The target was a DUF5024 domain-containing protein from Parabacteroides.

Target sequence: MKASKCFWVALCLLVGNFSTELWAQKNLEAVVQKCKADKTIDKSVVTNKDPKTKKVYKIVSSFVVEGHAALQQEIKSAFERDKEEAYQVIENENDGVVSWFIRFSKGKNTVSYSINVDEEELLLTVIENFDMPEEKDIEIRSSSDM

Starting binder: NEEEEENEIIIELIRLFSQLMKSARKAIKQGGEEYKELYFLALSGFSDILDLLAGDEEDDDGDFEYEFEFEN

In silico complex, binder last:
């Protein structure tokens, strides 16, 4: 049965690679990476963990895009282009102040983007919610050879 | 329509928290290190408001561990 475990692990790696292609919001992901790479953009991150399992269940990232007119336009364009893949879109514009919200499913997880624009800056907030079971479900079945 | 009125209130809260975050950030840049805690609370509240807008807010026991990083 040890050869079966090796094949199972190899199969899981192969399937895992194919199943990671759930990237419906690829334009928004690209602009987030640009914000992460830009040292002039103020960043904040809050990471929440379940105290019992120590698993991360939520990450909140904030990017303050002051100036950077081209990047601000790229972010707005990414929102517009990814909208058709989202399951929730809320757009509000009042007195020149933009408040946009968009949400996607990503396997068992969700990713939300909030875009708030005024005359000085664009605030991009990314909320990642993880509903991942413990990996030991598969290992429990494998360790039944104990 | 009650749902539209709730969303308008939530959007106003989003705007207010965005301004609070902006003010706290400016105070931190001027040397006000004590405003980092205010900024964290504002960001955390902002994310809770966004969860309300999404309609999936679950009010658990409220216990959680967190790490906060502020890069200014």
């Amino acid at each position: 049965m040890k050869a079966s475990k090796c094949f199972w692990v190899a199969l899981c790696l192969l399937v895992g690679n194919f199943s990671t292609e759930l990237w419906a919001q690829k334009n928004l992901e690209a602009v987030v990476q640009k914000c992460k790479a830009d040292k002039t953009i103020d960043k904040s991150v809050v990471t929440n963990k379940d105290p019992k399992t120590k698993k991360v269940y939520k990450i909140v990232s904030s990017f303050v895009v002051e100036g950077h007119a081209a990047l601000q336009q790229e972010i707005k364009s990414a929102f517009e282009r990814d909208k058709e893949e989202a399951y929730q879109v809320i757009e509000n514009e009042n007195d020149g102040v933009v408040s946009w919200f968009i949400r996607f499913s990503k396997g068992k997880n969700t990713v939300s983007y909030s875009i708030n624009v005024d005359e000085e800056e664009l605030l991009l907030t990314v909320i990642e919610n993880f509903d991942m079971p413990e990996e030991k479900d598969i290992e429990i079945r494998s360790s039944s050879d104990m | 329509n009650e749902e539209e009125e709730e969303n308008e209130i939530i959007i106003e809260l989003i705007r207010l928290f965005s301004q609070l975050m902006k003010s706290a950030r400016k105070a931190i840049k001027q040397g006000g290190e004590e405003y980092k805690e205010l900024y964290f609370l504002a960001l955390s509240g902002f994310s809770d408001i966004l969860d309300l807008l999404a309609g999936d807010e679950e009010d658990d026991d409220g216990d959680f561990e967190y790490e906060f990083e502020f890069e200014n």

Nothing here was measured: the structures and all effects on binding were predicted by a model.

## Mutant 1

We began with R to V at position 25 and F to H at 64. R25 had touched target V64 and formed a salt bridge with target E121, while F64 had rested on target N48 and Y57. This mutant was a weaker predicted hit than the starting binder, which remained our template. H64 hydrogen-bonded to Y57 but left N48, and V25 touched only target D42. Losing arginine's charge and reach may have mattered.

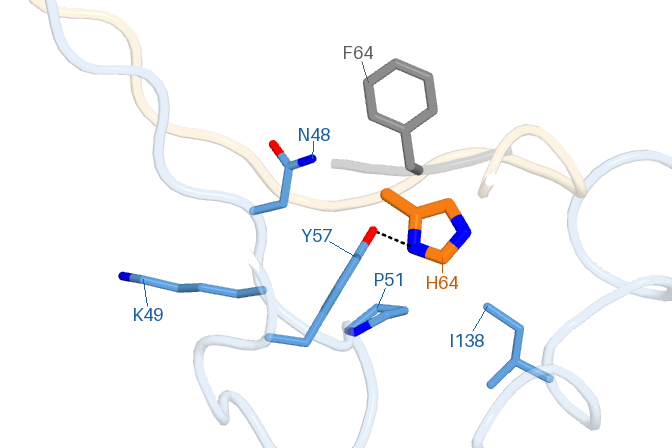
F to H at position 64 near target N48 and Y57, with the old side chain gray, the new one orange and target residues blue. The close-ups each come from a single predicted structure, whose polar contacts are dashed; the text goes by what most predictions agree on, which may be fewer bonds.

## Mutant 2

Next came D to M at position 59, which had no steady contact, and F to Y at 68, which lay against target V46. The computed effect on binding was an improvement, so this became the template. Y68 kept V46, M59 made no lasting contact, and binder F40 and F70 gained target S44. Either mutation might have helped seat the binder.

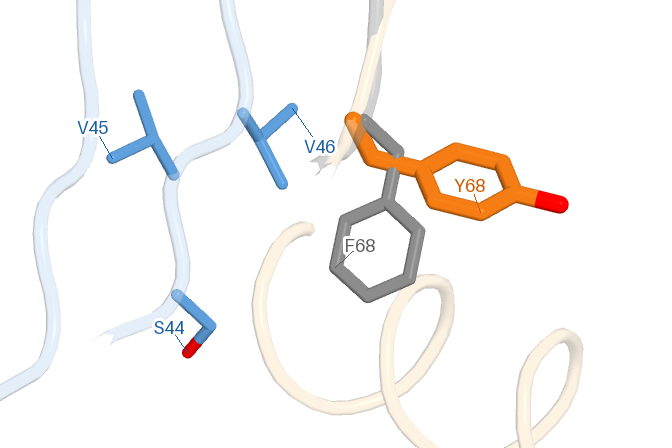
F to Y at position 68, beside target S44, V45 and V46.

## Mutant 3

Here we had F to K at position 40, E to L at 58 and Y to L at 66. F40 had touched target S44 and V46, Y66 target V46 and N48, and E58 nothing consistently. The variant was expected to bind more strongly, and all three mutations were carried forward. The pose shifted: L66 kept V46, K40 and L58 had no steady partners, and binder M21 and R25 picked up target L123 and D42. Perhaps removing aromatic bulk let the binder settle differently.

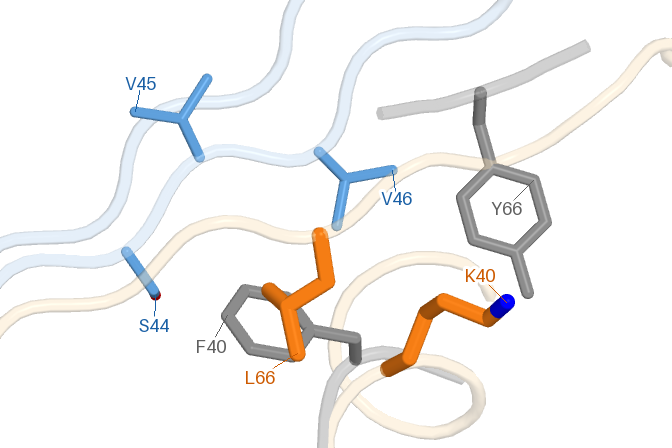
Y to L at position 66 and F to K at 40 near target S44 and V46, with the old binder laid onto the new pose.

## Mutant 4

Then came L to A at position 52 and E to L at 57, neither residue in steady contact with the target. This pair was modelled to bind more loosely and was dropped. The replacements made no lasting contact either, but the pose moved, and binder I11 and D63 lost target S99 and P51. Any effect was presumably indirect.

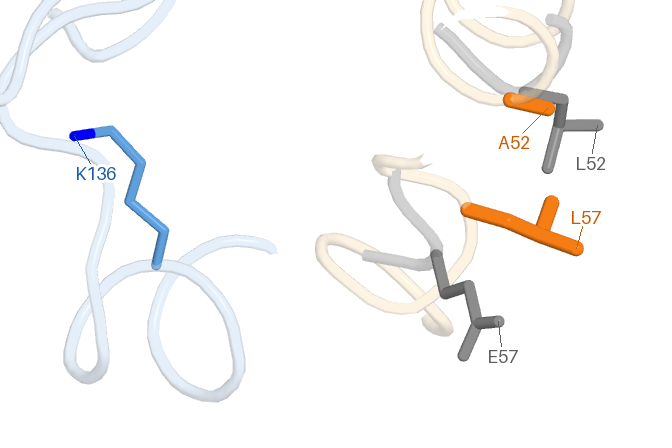
E to L at position 57 and L to A at 52, with target K136.

## Mutant 5

This mutant combined L to T at position 43, F to P at 70 and E to S at 71. L43 had nestled against target V46, V60 and S62, while F70 touched target D42 and E71 target T40 and D42. Together, the mutations strongly disfavored predicted binding, and the template stood. S71 added a hydrogen bond to D42, but P70 barely reached that residue and T43 lost S62. A short, polar threonine probably suited this largely nonpolar patch poorly.

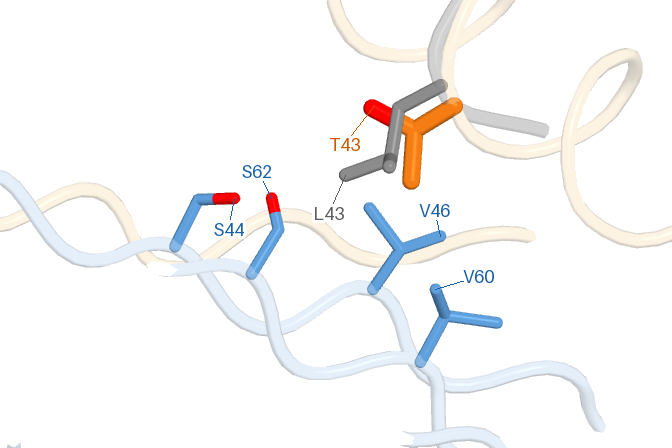
L to T at position 43, facing target V46, V60 and S62.

## Mutant 6

Now consider E to N at position 12, K to I at 29 and L to V at 43. E12 had grazed target N94, K29 had paired with target D42, and L43 had spanned target V46, V60 and S62. Binding was predicted to be looser, so none was kept. I29 gave up the salt bridge and N12 had no steady partner. V43 missed S62 just as threonine had, suggesting that length mattered as well as polarity.

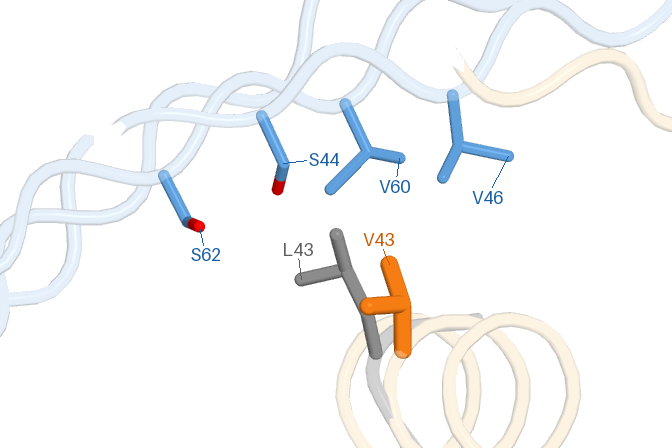
L to V at position 43, facing target V46, V60 and S62.

## Mutant 7

Next were M to S at position 21, which leaned on target L123, and E to Q at 57, which had no steady contact. This was a comparable predicted hit, and the template stayed. In a shifted pose, S21 only brushed L123 and Q57 only brushed target M132, P133 and E135. New packing by binder N7 and I10 on target I90 may have offset the loss.

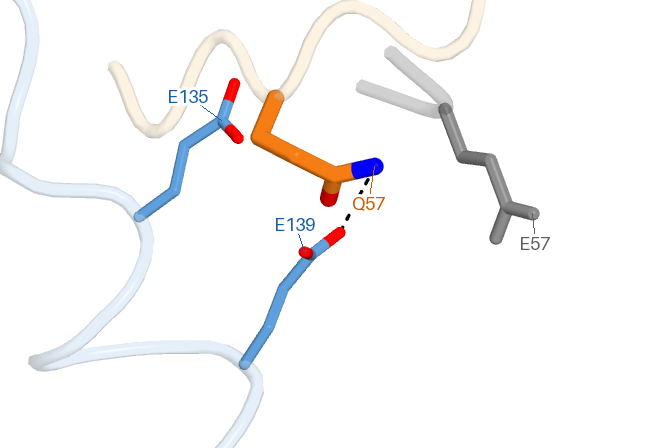
E to Q at position 57 near target E135 and E139, with the old binder laid onto the new pose.

## Mutant 8

This one carried Y to F at position 39, E to Y at 65 and E to V at 67. Y39 had hydrogen-bonded to target S44. The glutamates paired through their backbones with target T47 and V45, and E67 also touched target F7. The computed effect was a large reduction in binding, and the set was discarded. The backbone pairing survived, but the pose shifted, F39 lost the hydrogen bond, V67 left F7, and binder R25 lost target V64 and E121. No single cause could be separated out.

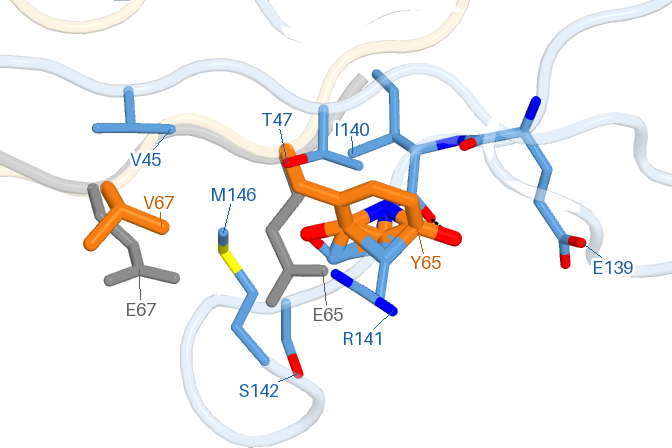
E to Y at position 65 and E to V at 67, beside target T47 and V45.

## Mutant 9

Then we had E to Q at position 3, R to G at 25 and E to A at 67. E3 had no steady partner, R25 engaged target D42, V64 and E121, and E67 target V45 and F7. Far weaker binding was expected, so the template held. A67 kept only its backbone pairing, and G25 lost every steady contact. Glycine removed the salt bridges and may also have loosened the helix.

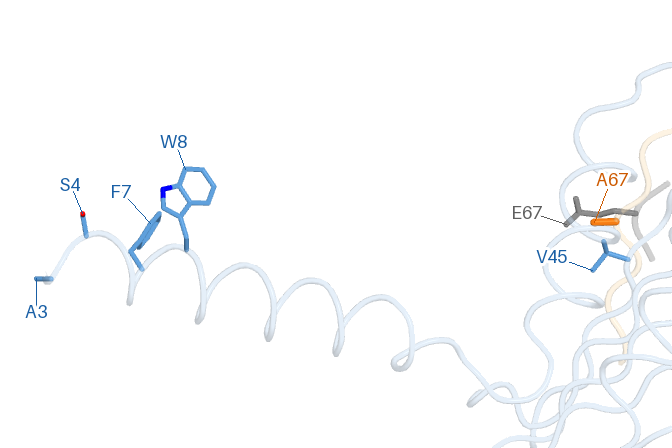
E to A at position 67, near target F7, W8 and V45.

## Mutant 10

Next came E to D at position 12, which skimmed target N94, and R to W at 25, which bridged to target D42 and E121. This mutant was modelled to bind much more loosely and was set aside. D12 had no steady contact, while W25 lay across target D42, S62 and V64 without salt bridges. Alongside valine and glycine, this suggested that bulk could not replace positive charge here.

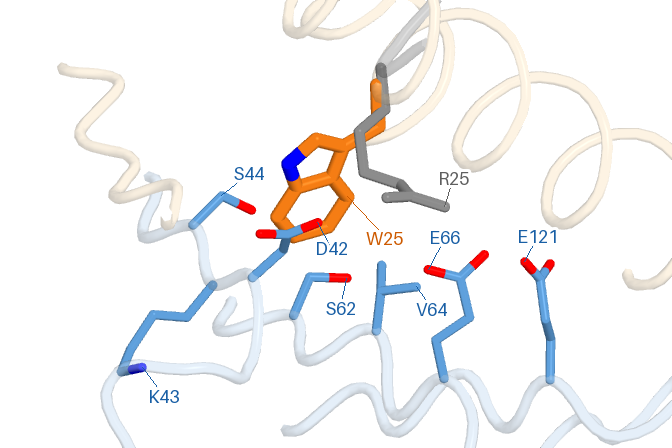
R to W at position 25, among target D42, S62, V64 and E121.

## Mutant 11

Here the mutations were E to I at position 2, L to N at 53 and E to S at 71. E2 had no steady contact, L53 sat on target I90 and F101, and E71 touched target T40 and bonded through its backbone to D42. The combination favored predicted binding and became the template. I2 stayed off the interface and N53 barely met I90, but S71 added hydrogen bonds to T40 and D42. Serine plausibly suited that acidic loop better than glutamate, although it had not rescued mutant 5.

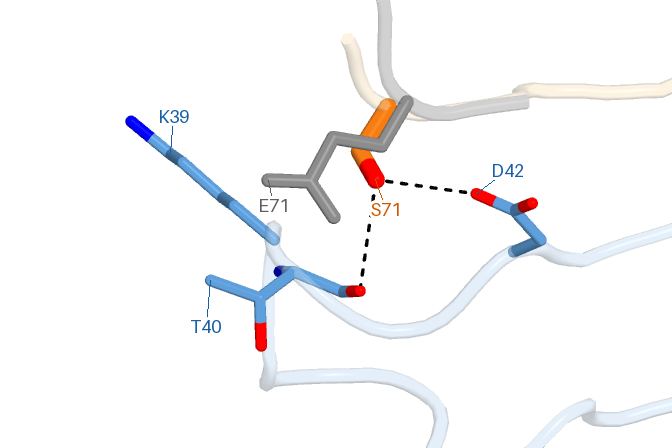
E to S at position 71, beside target K39, T40 and D42.

## Mutant 12

Then came L to V at position 50, F to V at 64 and E to V at 67. L50 had contacted target F101, S114 and I127, F64 target N48, and E67 the backbone of target V45. The model pointed to looser binding, and the template stayed. V67 kept its pairing, but V50 lost S114 despite a new backbone bond to target R103, and binder V64 only grazed the target. The shorter side chains probably filled these sites less well.

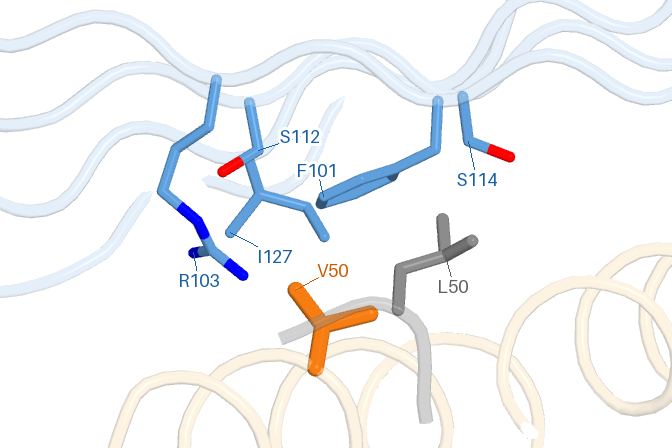
L to V at position 50, near target F101, S114 and I127.

## Mutant 13

Now take K to N at position 22, D to N at 61 and E to H at 65. K22 had touched target E121, D61 had brushed target P51 and Y57, and E65 had paired with target T47 and formed a salt bridge with K49. This was a comparable predicted hit and was not adopted. N22 and N61 made only glancing contacts, and H65 kept just the backbone pairing. The K49 salt bridge therefore seemed dispensable.

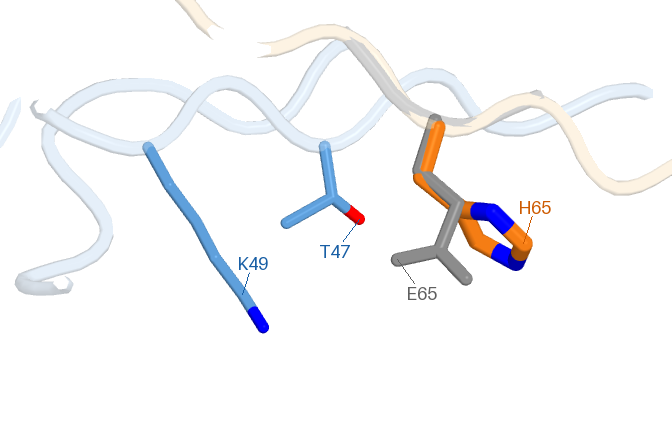
E to H at position 65, beside target T47 and K49.

## Mutant 14

Next were G to K at position 32, a loop residue without steady contact, and E to K at 69, whose backbone paired with target K43. The computed effect on binding was a reduction, so both were dropped. K69 kept that pairing and K32 found no partner, which left little explanation in the contacts. Repulsion from K43 or the loss of a flexible glycine were possibilities.

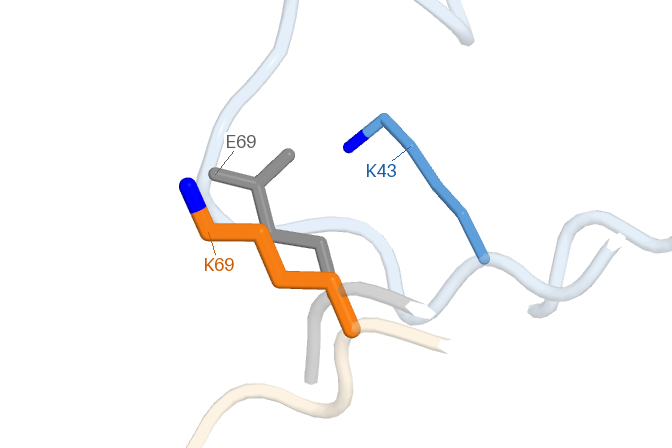
E to K at position 69, beside target K43.

## Mutant 15

This mutant joined L to T at position 43, A to L at 54 and E to K at 69. L43 had touched target V46, V60 and S62, and E69 target K43. A54 had rested on target F101, its backbone bonded to target Q88. Much weaker binding was expected, and the template stood. K69 stayed paired, but T43 again lost S62. L54 touched Q88 and target R103, giving up both F101 and the backbone bond, perhaps for lack of room.

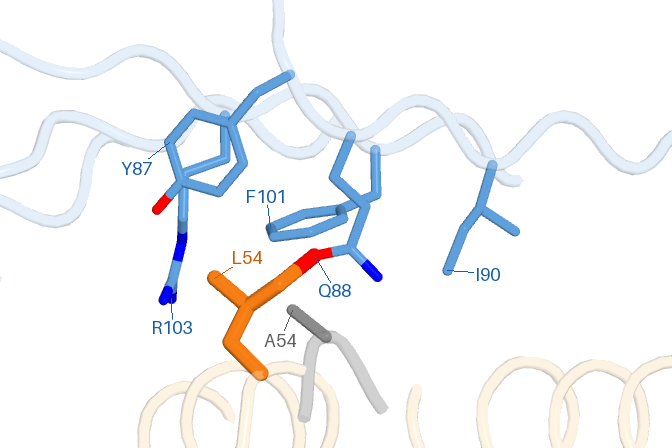
A to L at position 54, near target Q88, F101 and R103.

## Mutant 16

Then we had E to Q at position 3, L to T at 43 and F to P at 70. E3 lay off the interface, L43 on target V46, V60 and S62, and F70 on target D42. This variant was modelled to bind far more loosely and was discarded. As in mutant 5, T43 missed S62 and P70 hardly touched D42. Binder R25 also lost target E121. Both shortened side chains were plausible contributors.

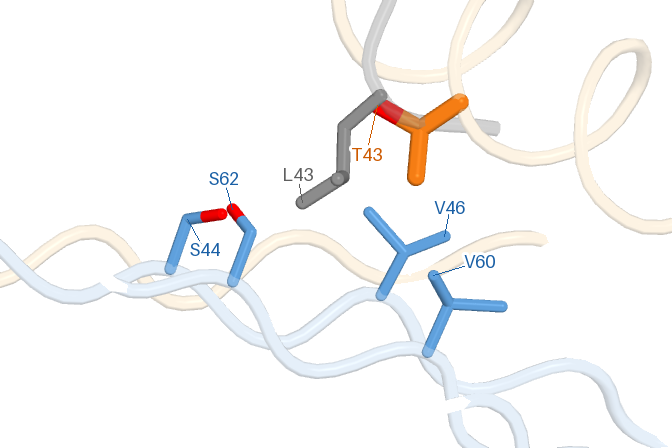
L to T at position 43, with target S44, V46, V60 and S62.

## Mutant 17

Here A to L at position 54 came with E to K at 69. A54 had engaged target Q88 and F101, and E69 target K43. The pair strongly disfavored predicted binding, leaving the template in place. K69 remained paired, but L54 had no steady contact, and binder R25 lost target D42. Since the lysine had accompanied a smaller drop in mutant 14, suspicion fell on the leucine.

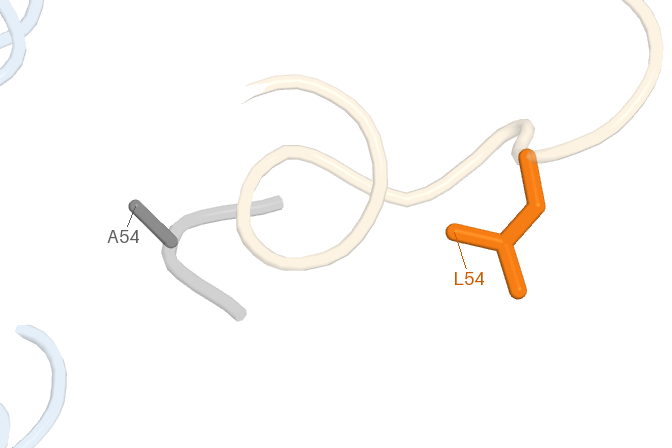
A to L at position 54, with the old binder laid onto the new pose and no target residue close enough to draw.

## Mutant 18

Next came E to Q at position 3, away from the target, and A to L at 54, on target Q88 and F101. Predicted binding was much looser, and neither was kept. L54 touched only target R103, which lost its salt bridge to binder D56. Leucine had now forfeited alanine's contacts with each set of companion mutations, suggesting that this spot needed a small residue.

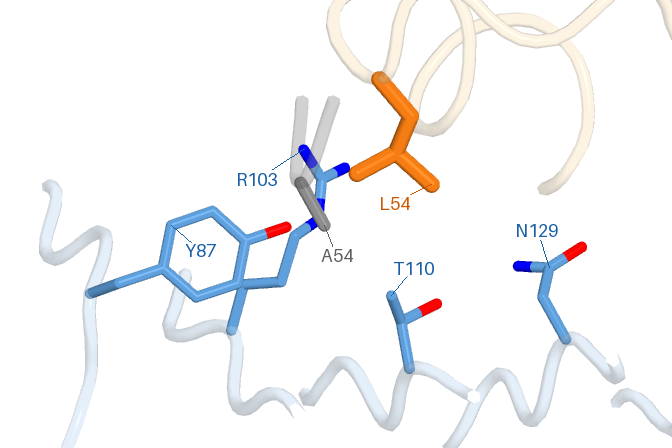
A to L at position 54 near target Y87 and R103, with the old binder laid onto the new pose.

## Mutant 19

This mutant carried S to A at position 47, I to G at 49 and F to V at 64. S47 had hydrogen-bonded to target K58 and touched V60 and I127, I49 had no steady contact, and F64 lay on target N48. It was a far weaker predicted hit, and the template stayed. A47 kept the packing but lost the hydrogen bond, and binder V64 barely reached the target. G49 may also have destabilized the helix.

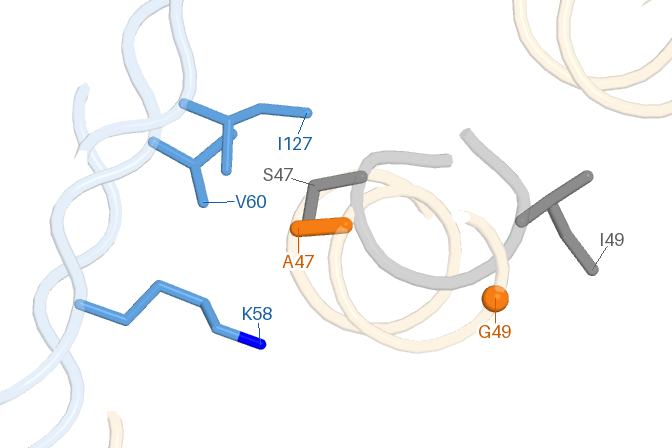
S to A at position 47 and I to G at 49, near target K58, V60 and I127.

## What the target favored

The best design was mutant 11, which also inherited the mutations of mutants 2 and 3. It was predicted to bind far better than the start, with a confidently modelled interface.

Final binder: NIEEEENEIIIELIRLFSQLMKSARKAIKQGGEEYKELYKLALSGFSDILDLNAGDELMDDGDFELEYEFSN

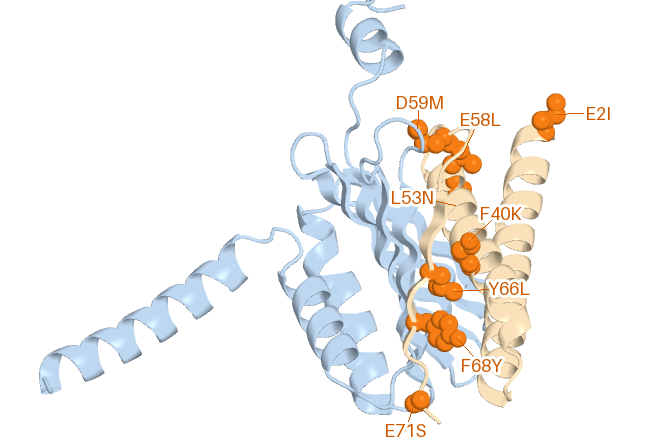
The final complex, with the target pale blue, the binder pale orange and side chains that differ from the start as orange spheres.

The predictions favored two helices against the target's sheet, plus a strand pairing binder D63, E65, E67 and E69 with target K49, T47, V45 and K43. Because mutations always came in groups, the individual preferences were inferences.

On the first helix, the model favored long, positive side chains, especially R25 between target D42 and E121, supported by K29. On the second, it favored full-length leucines at 43, against target V46, V60 and S62, and at 50, against target F101, S114 and I127. It also favored a small alanine at 54 and retained hydroxyls at 39 and 47, for target S44 and K58. Acidic binder residues 48, 51 and 56 met target K58 and R103, though they were never varied. Toward the tail, the preferred residues were phenylalanine at 64 and 70 and a small, hydrogen-bonding serine at 71.

The predictions argued against uncharged residues at 25, shorter ones at 43 or 50, bulk at 54 and glycine within the helices. Less clearly, they disfavored replacing the glutamates at 67 and 69, even when the backbone pairing survived.